The target was a YtkA-like domain-containing protein from an unclassified Bdellovibrio, possibly just one domain of it. The site lay across several strands and their neighbouring loops, and the binder was a nanobody.

Target: MRYVLVLLMALSFETAFAKKKGKAPEGCDMYFSQQKFCGVVTWTKKPVVVAAPTAKDAAEFDLKLWDLNQGRQLNKPAVLKADQQLVVSLYMPDMGHGSEPVVLKKDDKVPGLYHVTQVLFSMEGAWEIRGRIQQGTKTIDSAAMPFMFK

Starting nanobody: QVQLVESGGGLVQTGDSLRLSCAASGRTFSNYIMGWFRQAPGKERELVAAIDHKGIFTYYADFAKGRFTISRDNAKNMLYLRMSSLKPEDTAVYYCAAPYRISDITGPEDYDYWGQGTQVTVSS

The predicted pose of the binder on its target:
Amino acid sequence: MRYVLVLLMALSFETAFAKKKGKAPEGCDMYFSQQKFCGVVTWTKKPVVVAAPTAKDAAEFDLKLWDLNQGRQLNKPAVLKADQQLVVSLYMPDMGHGSEPVVLKKDDKVPGLYHVTQVLFSMEGAWEIRGRIQQGTKTIDSAAMPFMFK
Amino acid sequence: QVQLVESGGGLVQTGDSLRLSCAASGRTFSNYIMGWFRQAPGKERELVAAIDHKGIFTYYADFAKGRFTISRDNAKNMLYLRMSSLKPEDTAVYYCAAPYRISDITGPEDYDYWGQGTQVTVSS
């Protein structure tokens, strides 16, 4: 009885996260399906493979969110509510680990724009750039962009 | 540094169609949101249409909706504006423009790089 309960809890947690990553709409690098936010990634400093990477080798990208509830309109950015925040992280699904935390900064002037720095992929391989929208400590939406670092 | 060069303007009749082109050189074109602006005699420069760097999100001014189509070809570093059902009120110099980075797209102050413009004249 306890064995079956532990197994069901573990499967529910992993299944809930993995199953939420349905097919992204065209042109959305990240798709927050609960909010219907389209995230578009633009590398401002491209990832490079080096033998012994340091902080100076870290990549940087901009993440712009658009609200698809309002169609594909360039002047309709997605704006999080005051009690919500965006969290970005790097993860290797095949290896079961992440990387050092990225730095996320919301742009002061452009709605829906975030600057992501200190993007370091610790090894070559298949990664996910993950986004979560949180309200308090609760994740209310999530998205992932697959990325091959080689 | 990016350089923008418009072409395809000219004299046309009311109801005609015309396609403007903007050739971009310098920085990687596919990193830019792009816009078309116009300036009629005695008027301020106004946004006509804008498009995101992947070509999937667009904006059109009210006068352009249903008549104009913005598009881009990132492989060729080209921006386009197809104008149909042209009216004398569309007579203006048309400019392509790009910001330095992703920015607000609502006015000319949001754009840093400009072409020299191409004249479109629509006769009655």

All structures and binding effects here were computed, not measured in a laboratory. Numbering is sequential along each chain, with no antibody scheme applied.

Initially, the binder's CDR2 placed Phe57 against target Cys38, Trp66, Leu68, Arg72 and Leu74, while Lys54 formed a salt bridge with target Asp29. In CDR3, Arg101 paired with target Asp62 and hydrogen-bonded to His115. Each step changed the nanobody and was compared with the best design so far, called the reference.

## Step 1

Together, p.Ile51Phe, p.Phe57Trp and p.Ser103Ala were predicted to leave the binder holding the target far less tightly. No reliable pose emerged. Ile51 and Ser103 had only grazed the target, but Phe57 had been surrounded by it, so the larger tryptophan may not have fitted.

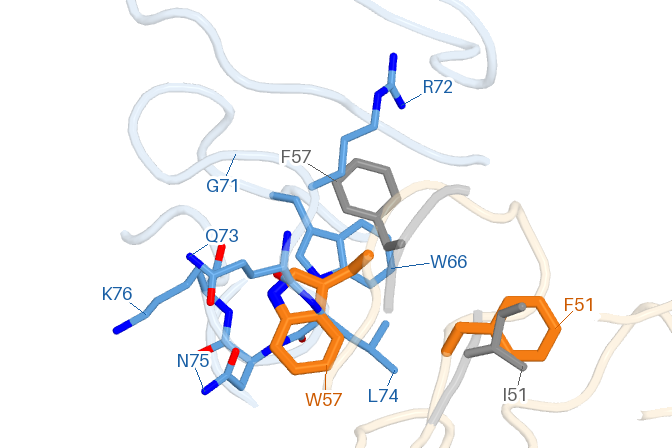
Binder p.Phe57Trp and p.Ile51Phe overlaid on the reference pose near target Trp66 and Leu74, with old side chains gray, new ones orange and target residues blue. Throughout, dashed lines are the polar contacts of just the one model drawn; the text counts only contacts that most of the models share.

## Step 2

The interaction made by the p.Thr58Phe and p.Ile102Gln variant gained predicted strength, and it became the reference. In CDR2, Phe58 kept threonine's backbone hydrogen bonds to target Arg72 and Leu74. In CDR3, Gln102 still packed against target Leu113, and its amide added a hydrogen bond to Thr42, which binder Asn31 now also touched. Either replacement could have supplied the gain.

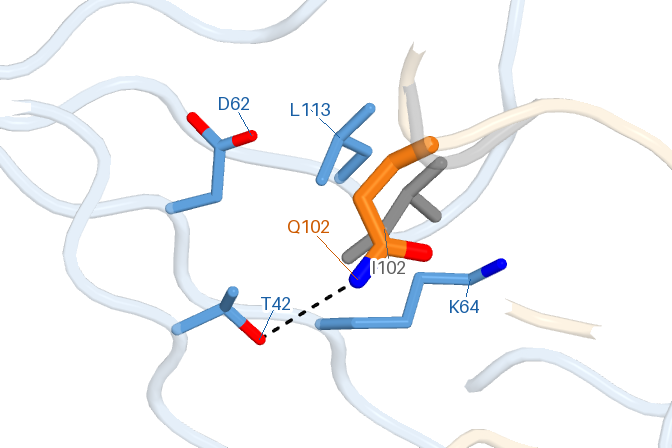
Binder p.Ile102Gln with target Thr42 and Leu113.

## Step 3

Together, p.Asn31His and p.Phe57His greatly weakened predicted binding. The complex could not be modelled with confidence. Asn31, in CDR1, had rested on target Thr42. Histidine kept a ring at 57, but a smaller, more polar one, plausibly a poor partner for target Trp66, Leu68 and Leu74.

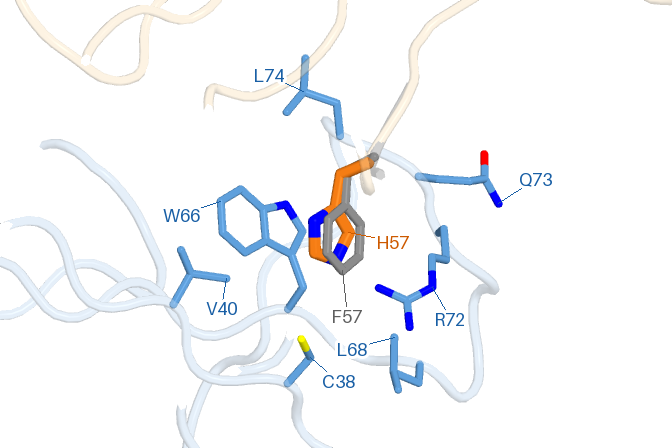
Binder p.Phe57His with target Trp66, Leu68 and Leu74.

## Step 4

With p.His53Trp and p.Phe58Thr, the binder was expected to bind far less tightly. His53, in CDR2, had been lying against target Val40. Tryptophan kept that contact and added packing and a hydrogen bond with Thr42, while Thr58 preserved the backbone bonds. The contacts did not explain the loss.

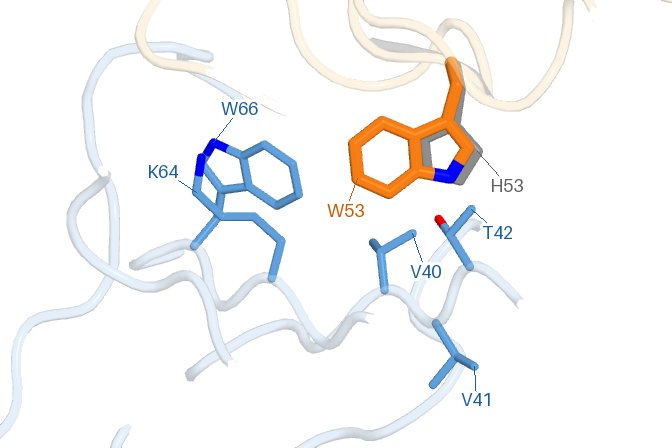
Binder p.His53Trp with target Val40 and Thr42.

## Step 5

The p.Asn31Asp, p.Ile51Lys and p.Ser103Thr variant lost predicted strength against the reference. Asp31 gave up asparagine's contact with target Thr42, and binder His53 left Val40, although Phe58 gained packing against Arg72. Positions 51 and 103 stayed marginal. The lost contacts on the target's strand, or the new charges, may have been responsible.

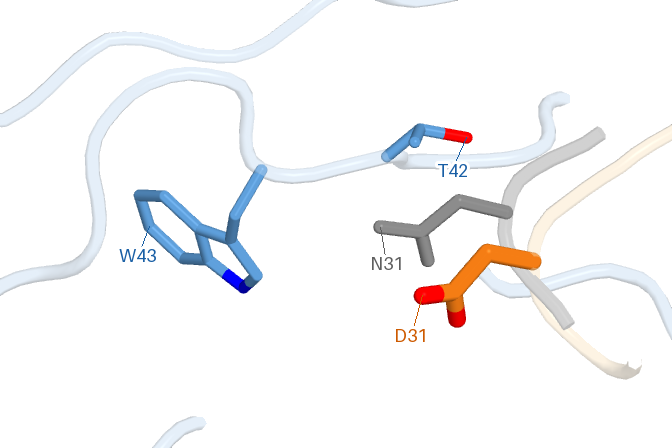
Binder p.Asn31Asp with target Thr42 and Trp43.

## Step 6

Combining p.Ile51Tyr and p.Lys54Asp sharply weakened modelled binding. No dependable pose remained. Lys54 had paired with target Asp29, hydrogen-bonded to the Gly27 backbone and packed against Gly27 and Val40. Aspartate would have put like charges face to face, a likely penalty, though the bulkier Tyr51 may have contributed.

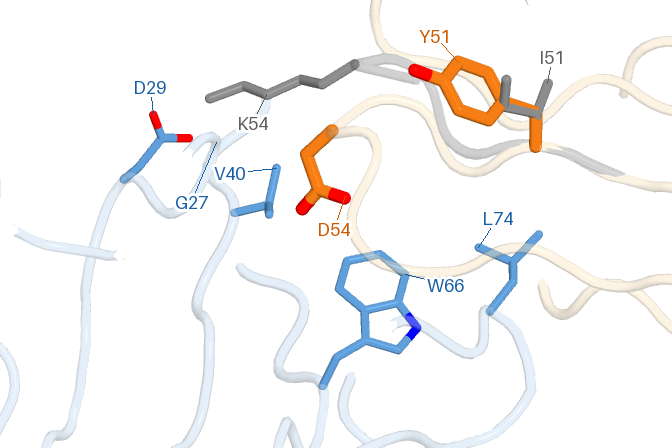
Binder p.Lys54Asp and p.Ile51Tyr overlaid on the reference pose near target Asp29, Val40 and Leu74.

## Step 7

The pair p.Asp52Leu and p.Gln102Val left computed binding much looser. The binder could not be placed reliably. Valine could not reproduce glutamine's hydrogen bond to target Thr42. Asp52 had only brushed target Leu74, but an aspartate can shape its own loop through internal hydrogen bonds, so its loss may have disturbed CDR2.

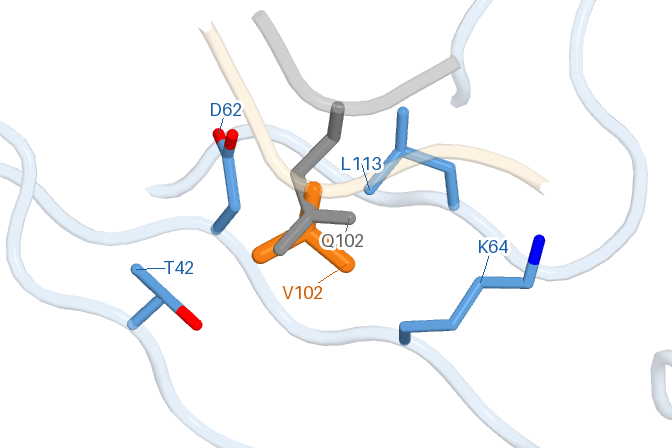
Binder p.Gln102Val with target Thr42, Lys64 and Leu113.

## Step 8

The interaction made by the p.Asp52Phe and p.Asp104Asn variant lost much of its predicted strength. Its pose was uncertain. Neither aspartate had done much directly, with Asp52 skimming target Leu74 and Asp104, in CDR3, skimming Val110 and Pro111. This second hydrophobic replacement at 52 again suggested a structural role.

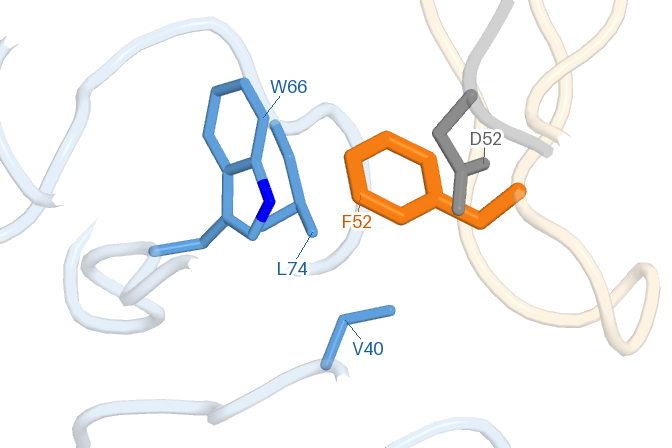
Binder p.Asp52Phe with target Val40, Trp66 and Leu74.

## Step 9

Together, p.Ala50Thr, p.Tyr59Leu and p.Ser103His weakened predicted binding. In CDR2, Thr50 remained peripheral and Leu59 kept tyrosine's contact with target Asn75. His103 reached target Leu113, which serine had not, but binder Asn31 and His53 lost Thr42 and Val40. As in step 5, that strand may have mattered more than the contact gained.

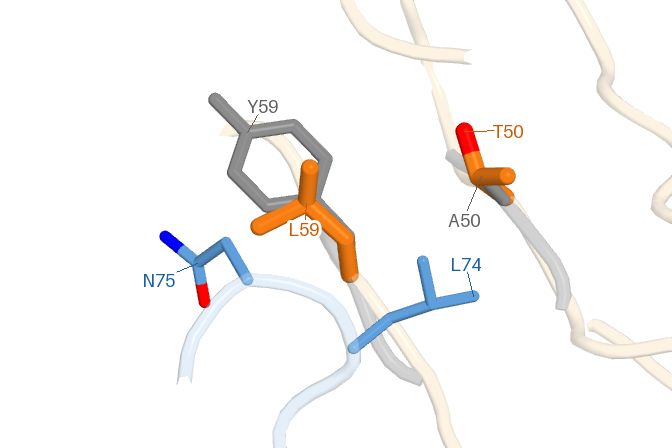
Binder p.Tyr59Leu and p.Ala50Thr with target Leu74 and Asn75.

## Step 10

With p.His53Thr and p.Gln102Glu, the binder was predicted to bind about as tightly, and the reference stayed. Thr53 only grazed target Val40, where histidine had packed. Glu102 kept Leu113 but lost the hydrogen bond to Thr42, while binder Phe57 picked up Gln73. Neither lost contact seemed essential.

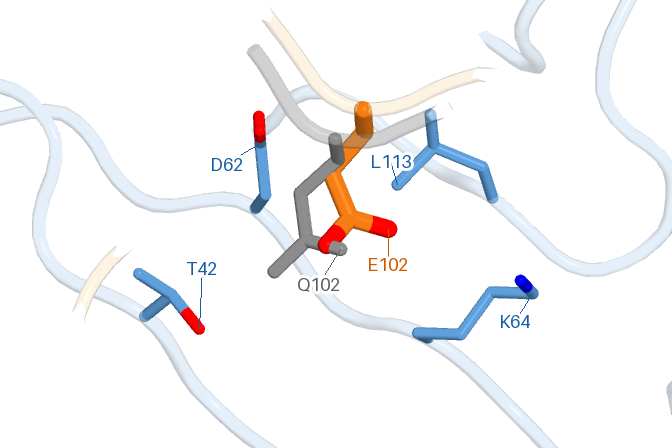
Binder p.Gln102Glu with target Thr42, Lys64 and Leu113.

## Step 11

The p.Asn31Leu, p.Phe57Trp and p.Phe58Ala variant fell far below the reference in predicted strength. No convincing pose was found. The replacements altered the contact with target Thr42 and both rings beside the Arg72 to Leu74 loop. Trp57, shared with step 1, was a suspect but was not isolated.

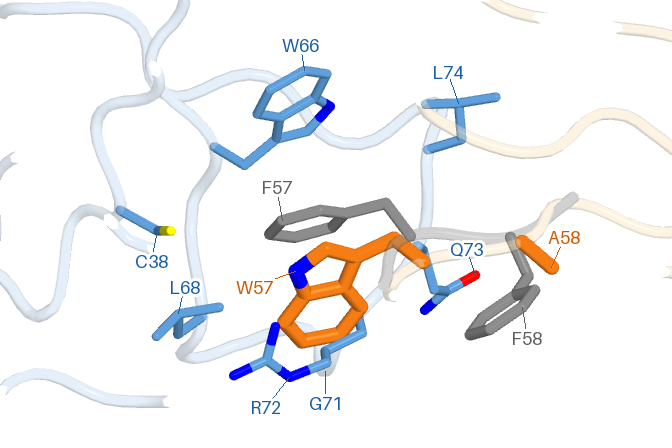
Binder p.Phe57Trp and p.Phe58Ala overlaid on the reference pose near target Trp66, Arg72 and Leu74.

## Step 12

Combining p.His53Ser, p.Ile56Val and p.Gln102Val improved predicted binding, making this the new reference. Ser53 scarcely reached target Val40. In CDR2, Val56 packed against target Glu26 and Arg72, where isoleucine had met Gly27. Val102 gave up the Thr42 hydrogen bond, kept Leu113 and added Lys64, whose long hydrocarbon stem can suit a small nonpolar neighbour.

The credit could not be divided. Still, Val102 was tolerated here, which pointed to p.Asp52Leu as the likelier problem in step 7.

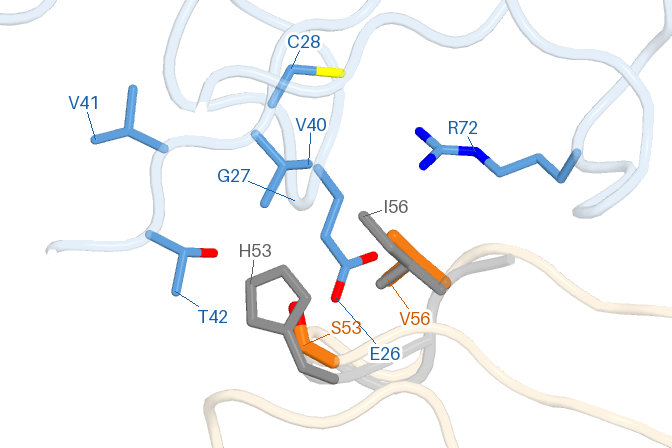
Binder p.Ile56Val and p.His53Ser with target Glu26, Val40 and Arg72.

## Step 13

The pair p.Phe57Val and p.Phe58Val was expected to leave the binder far less tightly bound. The pose became unreliable. Valine was presumably too short to span the surface Phe57 had covered, from target Cys38 to Leu74, and the neighbouring backbone bonds at 58 may have depended on that fit.

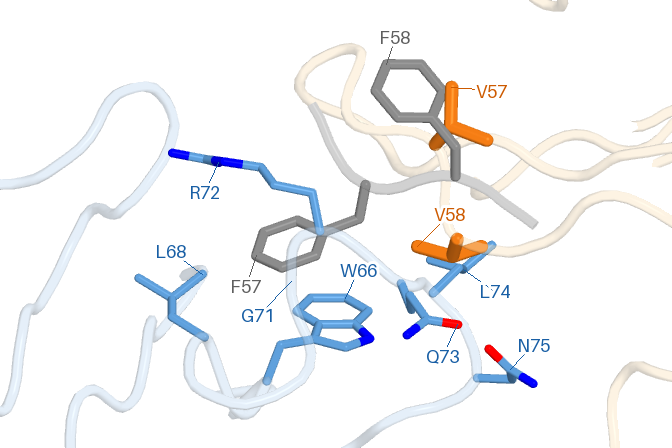
Binder p.Phe57Val and p.Phe58Val overlaid on the reference pose near target Trp66, Arg72 and Leu74.

## Step 14

The interaction made by the p.Asp52Met, p.Phe58Thr and p.Arg101Asn variant was predicted to be much weaker. No trustworthy complex emerged. Arg101 by then only brushed target His115, so it had little direct contact to lose. Removing Asp52, at the edge of target Trp66 and Leu74, or the ring at 58 seemed likelier causes.

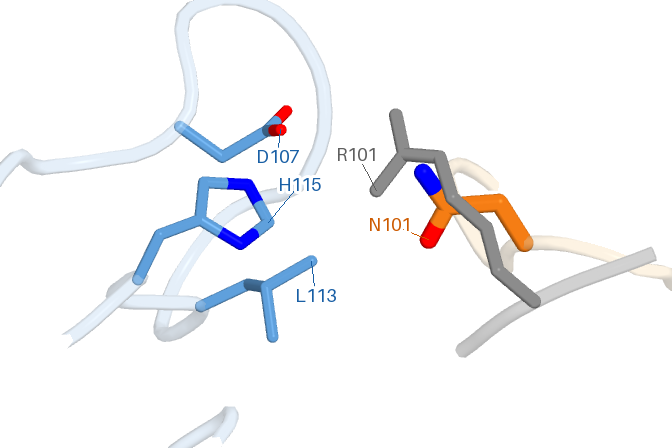
Binder p.Arg101Asn overlaid on the reference pose near target Leu113 and His115.

## Step 15

Together, p.Asn31Ile, p.Ile51Met and p.Phe57Gln greatly weakened modelled binding. The binder had no well-defined placement. Asn31 had touched target Thr42 and Ile51 had hardly met Leu74. The most suspect change put a polar, flexible glutamine where a flat ring had covered target Trp66 and the nearby leucines.

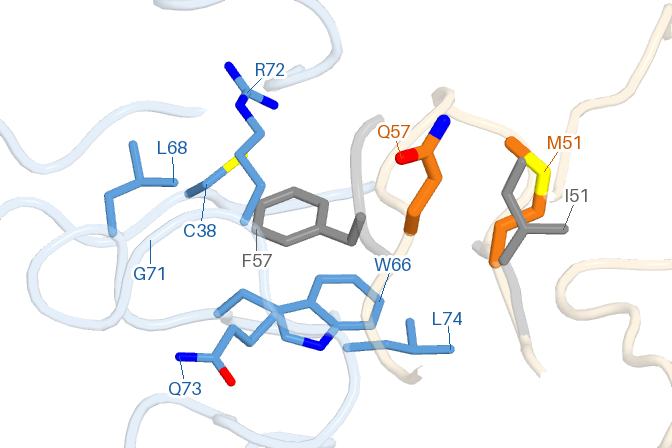
Binder p.Phe57Gln and p.Ile51Met overlaid on the reference pose near target Trp66, Leu68 and Leu74.

## Step 16

With p.Phe58Thr and p.Ile105Val, the binder was predicted to bind less tightly. Thr58 kept the backbone bonds to target Arg72 and Leu74, Val105 in CDR3 still packed against Leu74, and Phe57 gained Gln73. The contacts gave no clear reason, but alongside steps 2 and 4, the result suggested a preference for phenylalanine over threonine at 58.

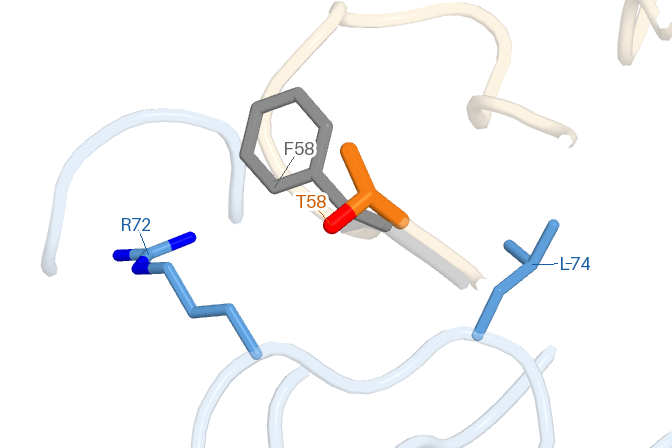
Binder p.Phe58Thr with target Arg72 and Leu74.

## Step 17

The p.Phe58Ile, p.Arg101His and p.Ser103Asp variant lost a great deal of predicted strength. Its pose could not be established. Arg101 and Ser103 had only skirted the target, near His115 and near Lys64 and Val110 respectively. Losing the ring at 58 may have mattered, as may making CDR3 more negative.

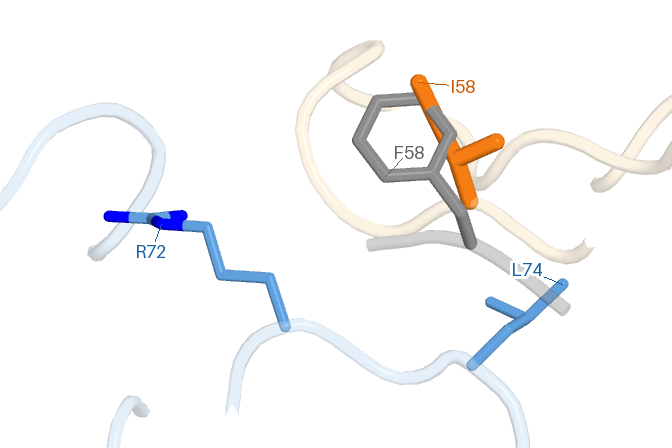
Binder p.Phe58Ile with target Arg72 and Leu74.

## Step 18

Combining p.Ile51Lys, p.Lys54Phe and p.Asp104Phe sharply weakened predicted binding. Lys51 stayed marginal, and Phe104 packed against target Val110 and Pro111, which aspartate had only grazed. However, Phe54 kept only Gly27, losing Val40 and the Asp29 salt bridge, while binder Asn31 and Val102 left Thr42 and Leu113. The new hydrophobic contacts apparently could not compensate.

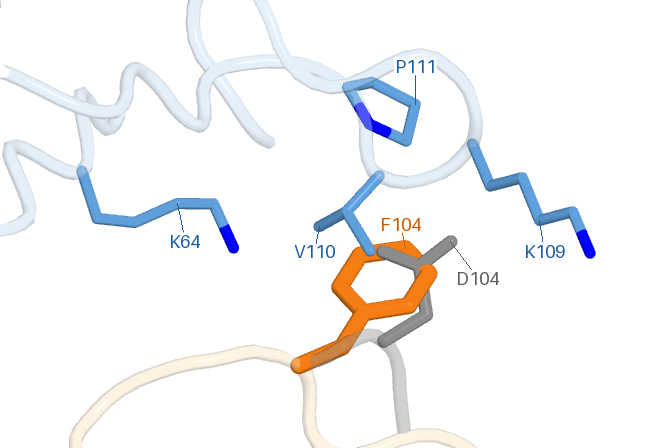
Binder p.Asp104Phe with target Val110 and Pro111.

## The overall design and the target's preferences

The best design came from step 12 and carried p.His53Ser, p.Ile56Val, p.Thr58Phe and p.Ile102Val relative to the start. It was predicted to bind far better than the starting nanobody, with a confidently modelled interface.

Final nanobody: QVQLVESGGGLVQTGDSLRLSCAASGRTFSNYIMGWFRQAPGKERELVAAIDSKGVFFYYADFAKGRFTISRDNAKNMLYLRMSSLKPEDTAVYYCAAPYRVSDITGPEDYDYWGQGTQVTVSS

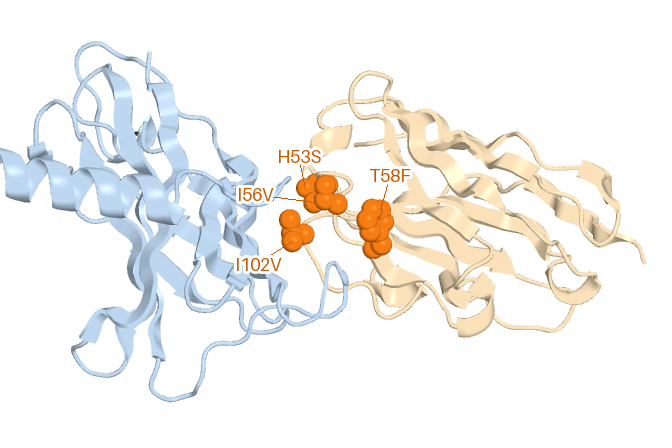
The whole final complex, with the target pale blue, the binder pale orange and side chains differing from the start as orange spheres.

The predictions favored an interface built on CDR2: phenylalanine at 57 against the hydrophobic patch around target Trp66, Leu68 and Leu74, phenylalanine at 58 with its backbone bonded to Arg72 and Leu74, and a positive Lys54 facing Asp29. They also favored keeping Asp52, despite its slight contact.

Around that core, the best model had a small residue at 53 and compact valines at 56 and 102, the latter against target Lys64 and Leu113. It retained binder Asn31 on target Thr42, Tyr59 on Asn75 and Ile105 on Leu74.

Because replacements always came in groups, each preference remained an inference. On that basis, the predictions argued against resizing Phe57 or making it polar, removing the ring at 58, neutralizing or reversing Lys54, putting hydrophobic residues at 52, and adding bulk at 53, 103 or 104 just to gain contacts.